# Reshaping a nanobody against an S23 ribosomal protein

The surface this nanobody covers is mostly helical, with a short loop running through it and greasy side chains mixed among charged and polar ones. It belongs to an S23 ribosomal protein from the Parcubacteria group.

Target sequence: MGNIKSFKELKVWQKAHQLAIKIYQITKDFPSEEKFGLTSQIRRAAVSVASNIVEGFRRYSNKASKNFYDISDGSLEELKYQLLLSVELGYIEQNIYNESLNLAEEISKMLHAWSKTQM

Starting nanobody: QVKLQESGGGLVQPGGSLRLSCASSVPISDFSIMGWYRQAPGKQRELVAGIISLGFTRYADSVKGRFTISRDDAKNTVFLQMNSLTTEDTAVYYCNAFKIIDFTITNYWGQGTQVTVSS

At the outset, the binder's CDR1 loop sits against target Glu88, and CDR2 reaches target Leu89, Gly90 and Glu93. CDR3 lies across the helices, covering target residues such as Leu84, Val87, Gln94 and Tyr97. Numbering is sequential along each chain, with no antibody scheme applied.

Every structure and binding effect here is a computed estimate, and none has been measured. Each variant is made from the running best and compared with it.

## Ile33Val/Ile52Ser/Phe56Tyr

How does Ile33Val/Ile52Ser/Phe56Tyr fare against the target, compared with the starting design? It is predicted to fare better, and becomes the running best.

In CDR2, Ser52 keeps isoleucine's contact with target Leu89 and adds a hydrogen bond to its backbone. Tyr56 rests on target Tyr91, where phenylalanine had no steady partner. In CDR1, Val33 only grazes the target Glu88 that isoleucine lay against.

Elsewhere, binder Arg58 moves its backbone hydrogen bond from target Gly90 to Tyr91, binder Leu47 meets target Glu93, and binder Asn96 bonds to target Gln94. A closer fit around the loop seems plausible, though no single substitution can take the credit.

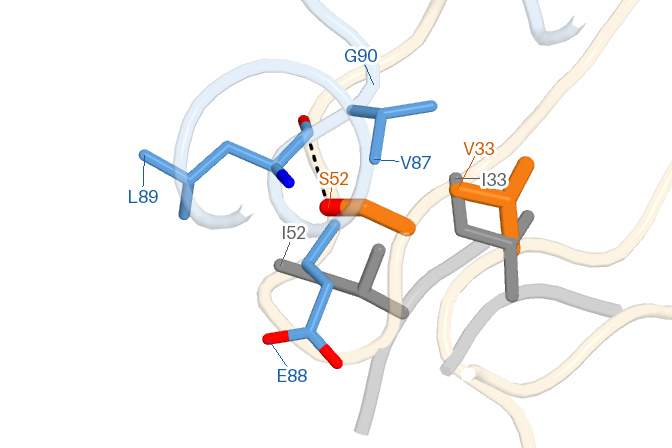
Ile52Ser and Ile33Val beside target Val87, Glu88, Leu89 and Gly90, with old side chains gray, new ones orange and target residues blue. Throughout, dashed lines are the polar contacts of just the one model drawn; the discussion ignores those that don't recur across predictions.

## Ile100Val

Might Ile100Val be expected to bind the target more poorly? No, it should bind better, and it is carried forward.

This CDR3 side chain loses one carbon while staying greasy and branched. Both versions lie against target Leu84 and Glu88, so the contacts do not explain the gain.

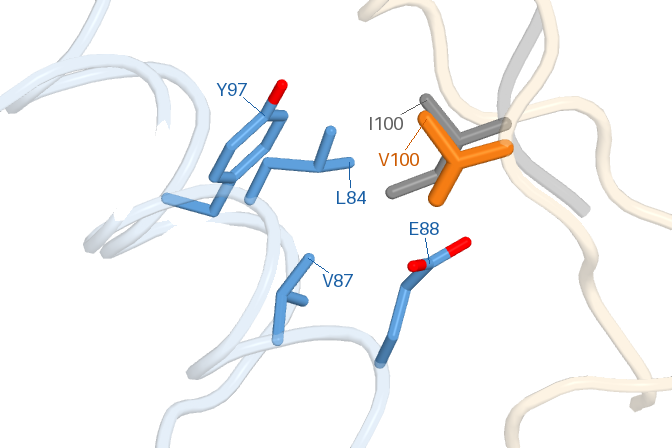
Ile100Val with target Leu84, Val87, Glu88 and Tyr97.

## Ile105Tyr

Say we put Ile105Tyr into the binder: gain, loss or no real change? The prediction is a large loss.

In CDR3, isoleucine sits on target Gln94 and Tyr97. Tyrosine leaves Gln94, reaches target Asn98 and Leu101, and hydrogen bonds to target Asn102. Meanwhile, binder Ser52 slips from target Leu89 to Glu88, and binder Tyr56 loses target Tyr91. The bulky ring may win its new contacts by pulling CDR2 out of place.

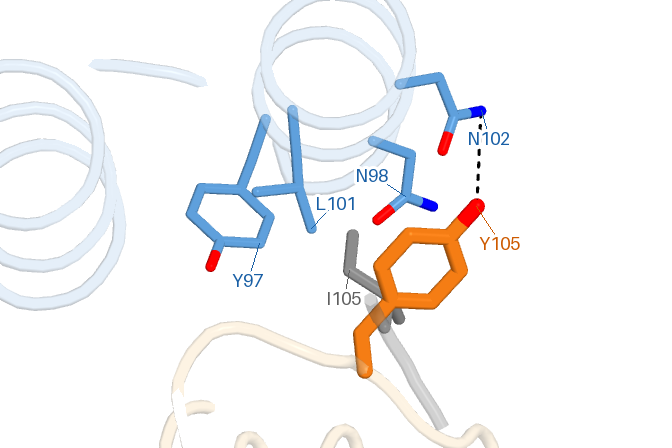
Ile105Tyr with target Tyr97, Asn98, Leu101 and Asn102, the old binder laid onto the new pose.

## Phe98Leu

What does Phe98Leu mean for binding? Predicted binding is greatly reduced.

This CDR3 phenylalanine spans target Val87 and Gln94, whereas leucine retains only Gln94. A new hydrogen bond from binder Tyr37 to target Gln94 does not make up the difference. Leucine is hydrophobic too, but probably lacks the reach and flat face needed to cover Val87.

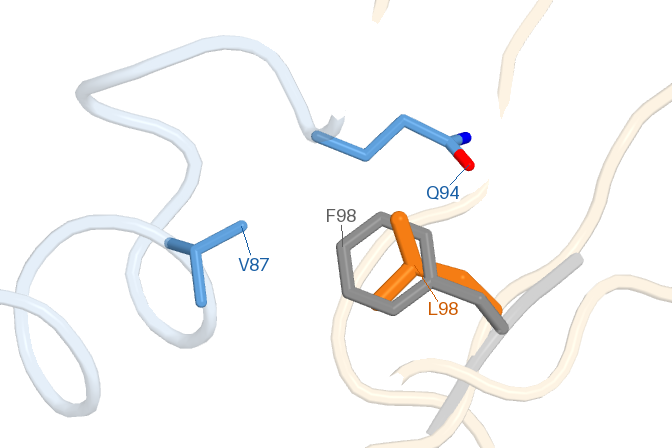
Phe98Leu with target Val87 and Gln94.

## Ser32Asp/Tyr56Asn/Phe103Ile

True or false: Ser32Asp/Tyr56Asn/Phe103Ile binds less tightly than the running best? True, and by a wide predicted margin.

In CDR1, Asp32 brings a negative charge close to the negative target Glu88. Asn56 exchanges tyrosine's contacts with target Pro31, Gly90 and Tyr91 for a hydrogen bond to the Leu89 backbone. In CDR3, Ile103 keeps target Leu101 and a backbone hydrogen bond to Tyr97, but loses Lys80 and Leu84.

The pose shifts, and binder Arg58 loses its salt bridge to target Glu93. Charge repulsion and the removal of either ring could all contribute.

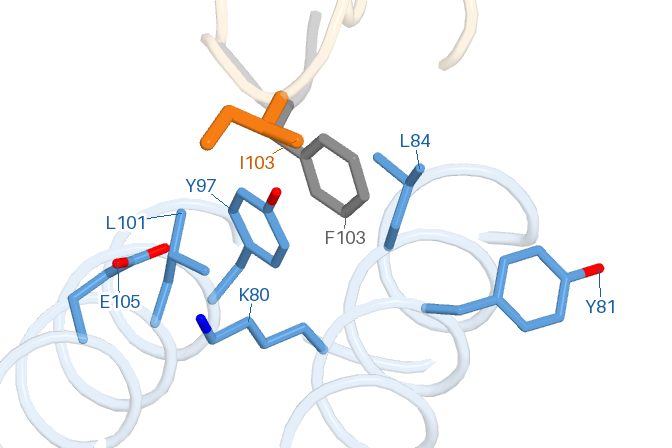
Phe103Ile with target Lys80, Leu84, Tyr97 and Leu101.

## Leu54Arg/Arg58Thr

Is Leu54Arg/Arg58Thr a poorer binder than the running best? No, it is modelled as about equivalent, and the running best stays.

In CDR2, Arg54 brushes target Leu89, just as leucine does. Thr58 only skims target Gly90, giving up arginine's salt bridge to Glu93 and hydrogen bond to the Tyr91 backbone. Binder Ser52 also lets go of target Leu89. The contacts do not explain why these losses cost so little.

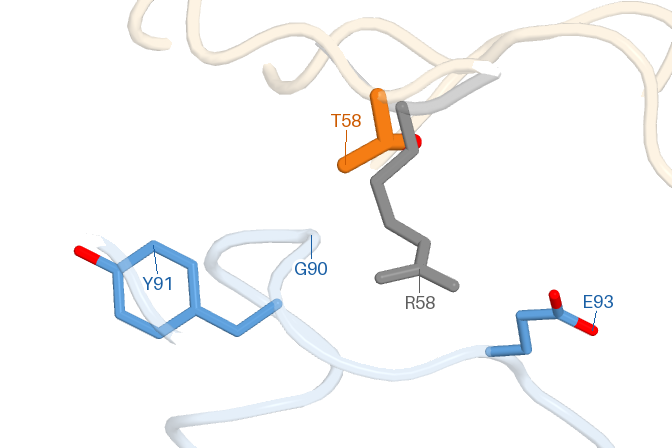
Arg58Thr with target Gly90, Tyr91 and Glu93.

## Ser52Thr

How does Ser52Thr compare with the running best? It is predicted to fare worse.

Threonine keeps a hydroxyl, but loses serine's hydrogen bond to the target Leu89 backbone and makes only glancing contact there. Binder Tyr56 and Arg58 both leave target Tyr91, with Arg58 turning to Gly90, and binder Leu47 loses target Glu93. The extra methyl may stop CDR2 from seating closely.

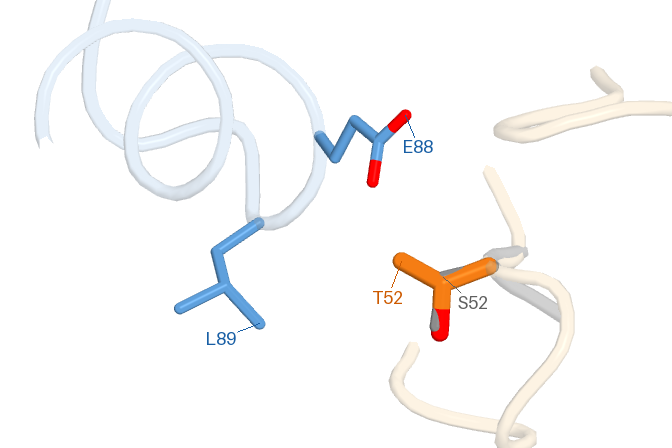
Ser52Thr with target Glu88 and Leu89, the old binder laid onto the new pose.

## Ser32His/Ser52Ile/Asn107His

Should we expect poorer binding from Ser32His/Ser52Ile/Asn107His? Yes, much poorer binding is expected.

In the running best, Ser32 touches target Glu88, Ser52 bonds to the target Leu89 backbone, and CDR3's Asn107 bonds to target Gln94. All three become larger, so crowding is possible. However, the variant's placement is too uncertain to read any new contacts from it.

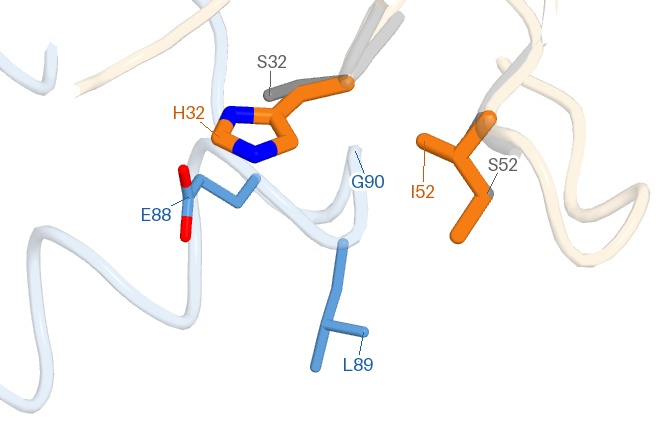
Ser52Ile and Ser32His with target Glu88, Leu89 and Gly90, the variant laid onto the earlier design's pose.

## Leu54Val/Thr106Ile

Suppose we introduce Leu54Val/Thr106Ile: gain, loss or no real change? A gain is predicted, making this the running best.

Although shorter than leucine, Val54 settles against target Leu89, turning a faint touch into real hydrophobic packing. Position 106 in CDR3 has no lasting target contact before or after. Val54 offers the visible explanation, but an indirect effect of Ile106 cannot be excluded.

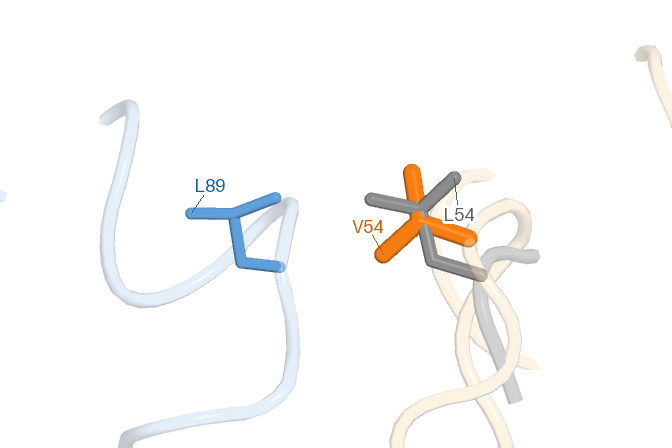
Leu54Val with target Leu89.

## Ser32Asn/Val33Ile/Val100Ile

What is the consequence of Ser32Asn/Val33Ile/Val100Ile for binding? It is sharply reduced in the prediction.

Ser32 hydrogen bonds to target Glu88 in the current running best, while Asn32 merely rests against it. Ile33, like valine, only grazes the target, and Ile100 keeps target Leu84 and Glu88. Binder Asn96 loses its bond to target Gln94. Three enlarged side chains around Glu88 may be too much together, though the contact changes look small for such a drop.

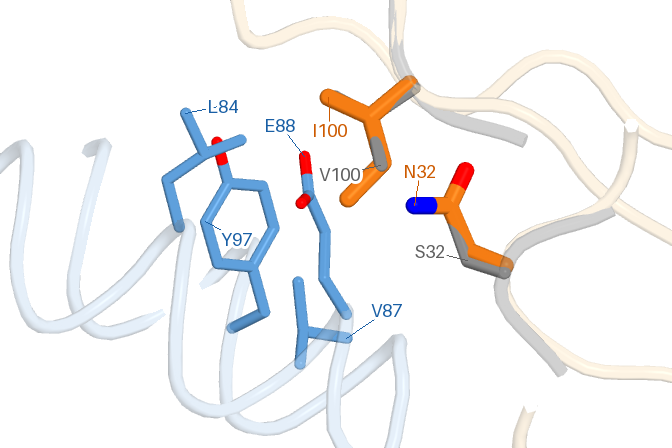
Val100Ile and Ser32Asn with target Leu84, Val87, Glu88 and Tyr97.

## Ser32Ala

True or false: Ser32Ala binds less tightly than the running best? False; predicted binding is roughly equal, and serine stays.

Without a hydroxyl, alanine cannot hydrogen bond to target Glu88, but it still sits against it. That bond apparently adds little, perhaps because water can satisfy the glutamate just as well.

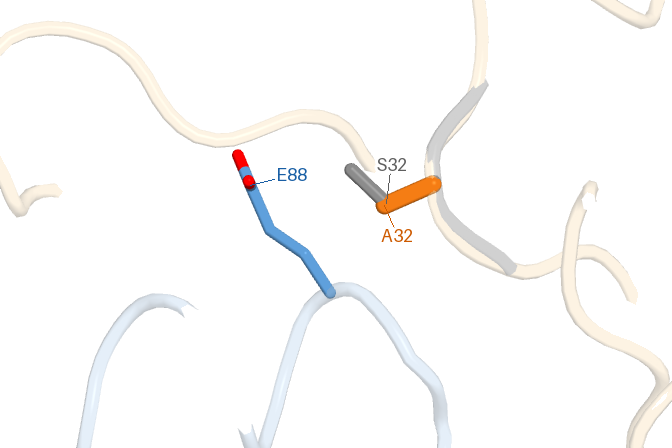
Ser32Ala with target Glu88.

## Asp30Ile/Ser32Ala

Is Asp30Ile/Ser32Ala a poorer binder than the running best? No, it is computed to be about equivalent, and is not carried forward.

Ala32 again touches target Glu88 without the hydrogen bond. Position 30 in CDR1 has no steady partner as either aspartate or isoleucine, which probably explains why swapping a charge for a greasy group matters so little.

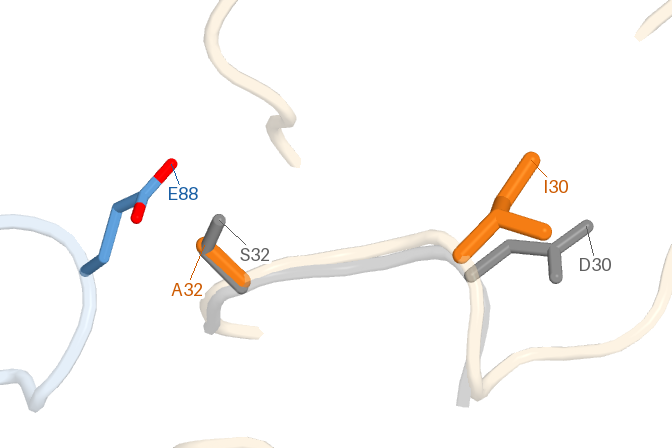
Ser32Ala and Asp30Ile with target Glu88.

## Tyr56Ile

How does Tyr56Ile fare against the target? Worse than the running best, according to the prediction.

Tyrosine covers target Pro31, Gly90 and Tyr91, while isoleucine reaches only Tyr91. Binder Val54 also loses its packing against target Leu89. Proline and glycine make good resting places for a flat ring, which a branched side chain probably cannot imitate.

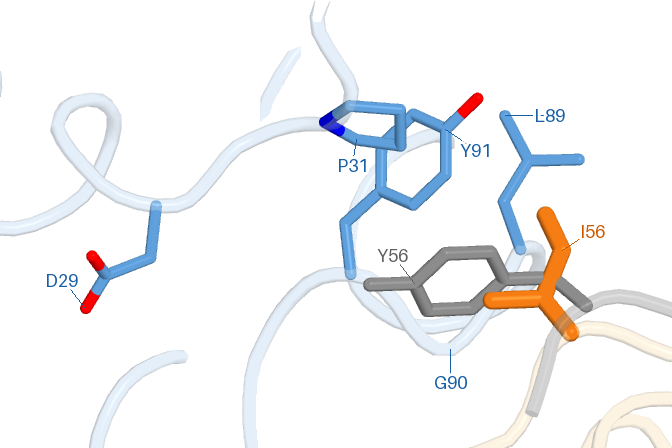
Tyr56Ile with target Pro31, Leu89, Gly90 and Tyr91.

## Val100Ile/Phe103Tyr/Ile105Val

Might Val100Ile/Phe103Tyr/Ile105Val bind more poorly? No, binding should be similar, so the running best is unchanged.

These conservative CDR3 substitutions preserve the contacts. Tyr103 still covers target Lys80, Leu84 and Leu101 and keeps the backbone bond to Tyr97. Val105 holds target Gln94 and Tyr97, and Ile100 adds Tyr97 to its partners. Since valine at 100 came out ahead when tested alone, small effects may be cancelling here.

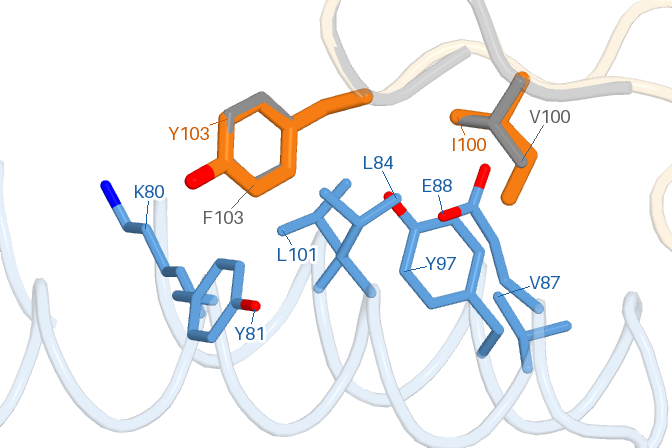
Phe103Tyr and Val100Ile with target Lys80, Leu84, Glu88, Tyr97 and Leu101.

## Tyr56Lys

Say we make Tyr56Lys: gain, loss or no real change? A loss is predicted.

Like isoleucine, lysine keeps target Tyr91 but gives up Pro31 and Gly90. It forms no salt bridge in return, and binder Asn96 loses its bond to target Gln94. A flexible, charged chain seems a poor substitute for the ring's broad face.

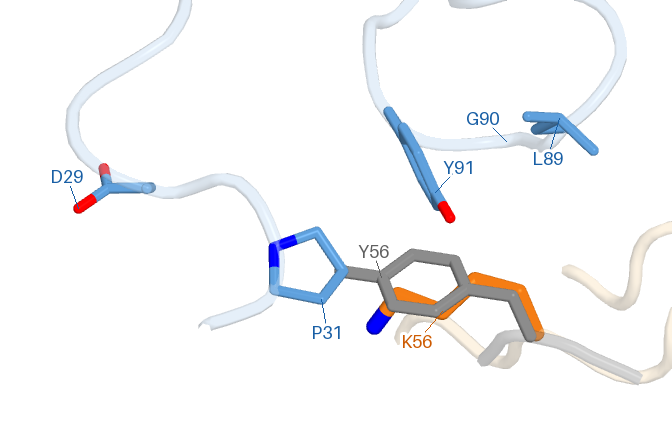
Tyr56Lys with target Asp29, Pro31, Gly90 and Tyr91.

## Ser52Asn/Tyr56Phe

What does Ser52Asn/Tyr56Phe do to binding? It is expected to reduce it.

Asn52 hydrogen bonds to the backbone of target Glu88 instead of Leu89. Phe56 moves from target Pro31, Gly90 and Tyr91 onto Leu89, which binder Val54 no longer holds. Binder Arg58 loses its bond to target Tyr91, and binder Leu47 leaves target Glu93. The longer side chain at 52, the missing hydroxyl at 56, or both may drive this rearrangement.

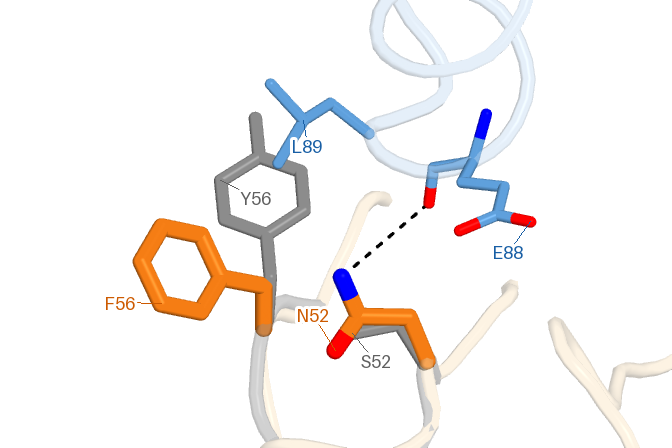
Tyr56Phe and Ser52Asn with target Glu88 and Leu89, the old binder laid onto the new pose.

## Val33Ile/Asn96Arg/Phe98Tyr

True or false: Val33Ile/Asn96Arg/Phe98Tyr binds less tightly than the running best? True, it is predicted to bind far less tightly.

Ile33 now presses on target Gly90, and CDR3's Arg96 preserves asparagine's hydrogen bond to target Gln94. Tyr98 keeps target Val87 and bonds to its backbone, but loses Gln94. Binder Ser52 drops its bond to target Leu89, and binder Leu47 loses target Glu93. The added bulk may disturb the fit, but the blame cannot be divided.

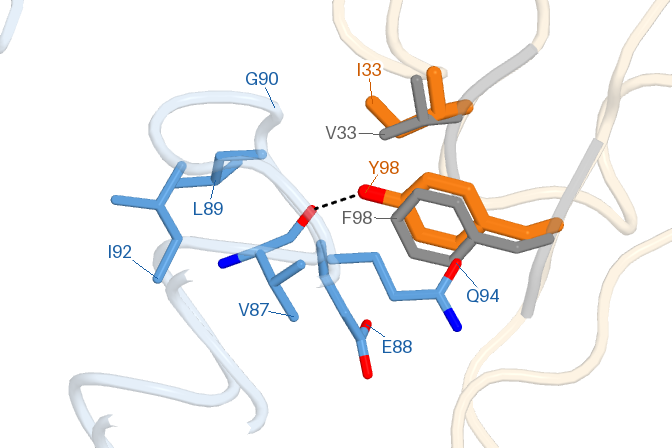
Val33Ile and Phe98Tyr with target Val87, Glu88, Gly90 and Gln94.

## The overall best and what the target wants

The overall best carries Ile33Val/Ile52Ser/Leu54Val/Phe56Tyr/Ile100Val/Thr106Ile. It has a confidently modelled interface and is predicted to bind far better than the starting design.

Final nanobody: QVKLQESGGGLVQPGGSLRLSCASSVPISDFSVMGWYRQAPGKQRELVAGISSVGYTRYADSVKGRFTISRDDAKNTVFLQMNSLTTEDTAVYYCNAFKVIDFTIINYWGQGTQVTVSS

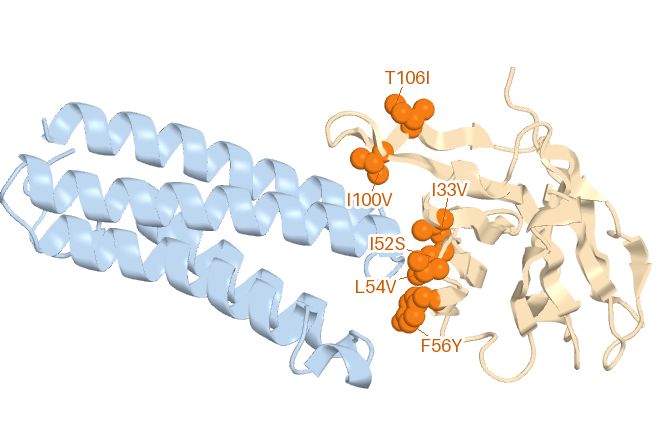
The whole final complex, with the target pale blue, the binder pale orange and side chains that differ from the start shown as orange spheres.

Along the target's helices, the predictions favor hydrophobic CDR3 side chains of the right size. Phe98 spans target Val87 and Gln94, and Val100 sits on target Leu84 and Glu88. An aromatic ring at binder 103 covers target Lys80, Leu84 and Leu101, while a compact, branched residue at binder 105 suits target Gln94 and Tyr97. Binder Asn96 and Asn107 supply hydrogen bonds to that glutamine.

Around the target's loop, the predictions favor a small Ser52 against the Leu89 backbone, Val54 on the Leu89 side chain, and Tyr56 spread over Pro31, Gly90 and Tyr91. Binder Arg58 bonds to the loop's backbone but may be replaceable. Serine or alanine serves at binder 32, and binder 30 appears tolerant.

The clearest things to avoid are removing the ring at binder 56 or 98, enlarging 52, and putting tyrosine at 105. Extra bulk at binder 32 or 33 and a negative charge beside target Glu88 also look unfavorable in the predictions, although these appear only in combination with other substitutions.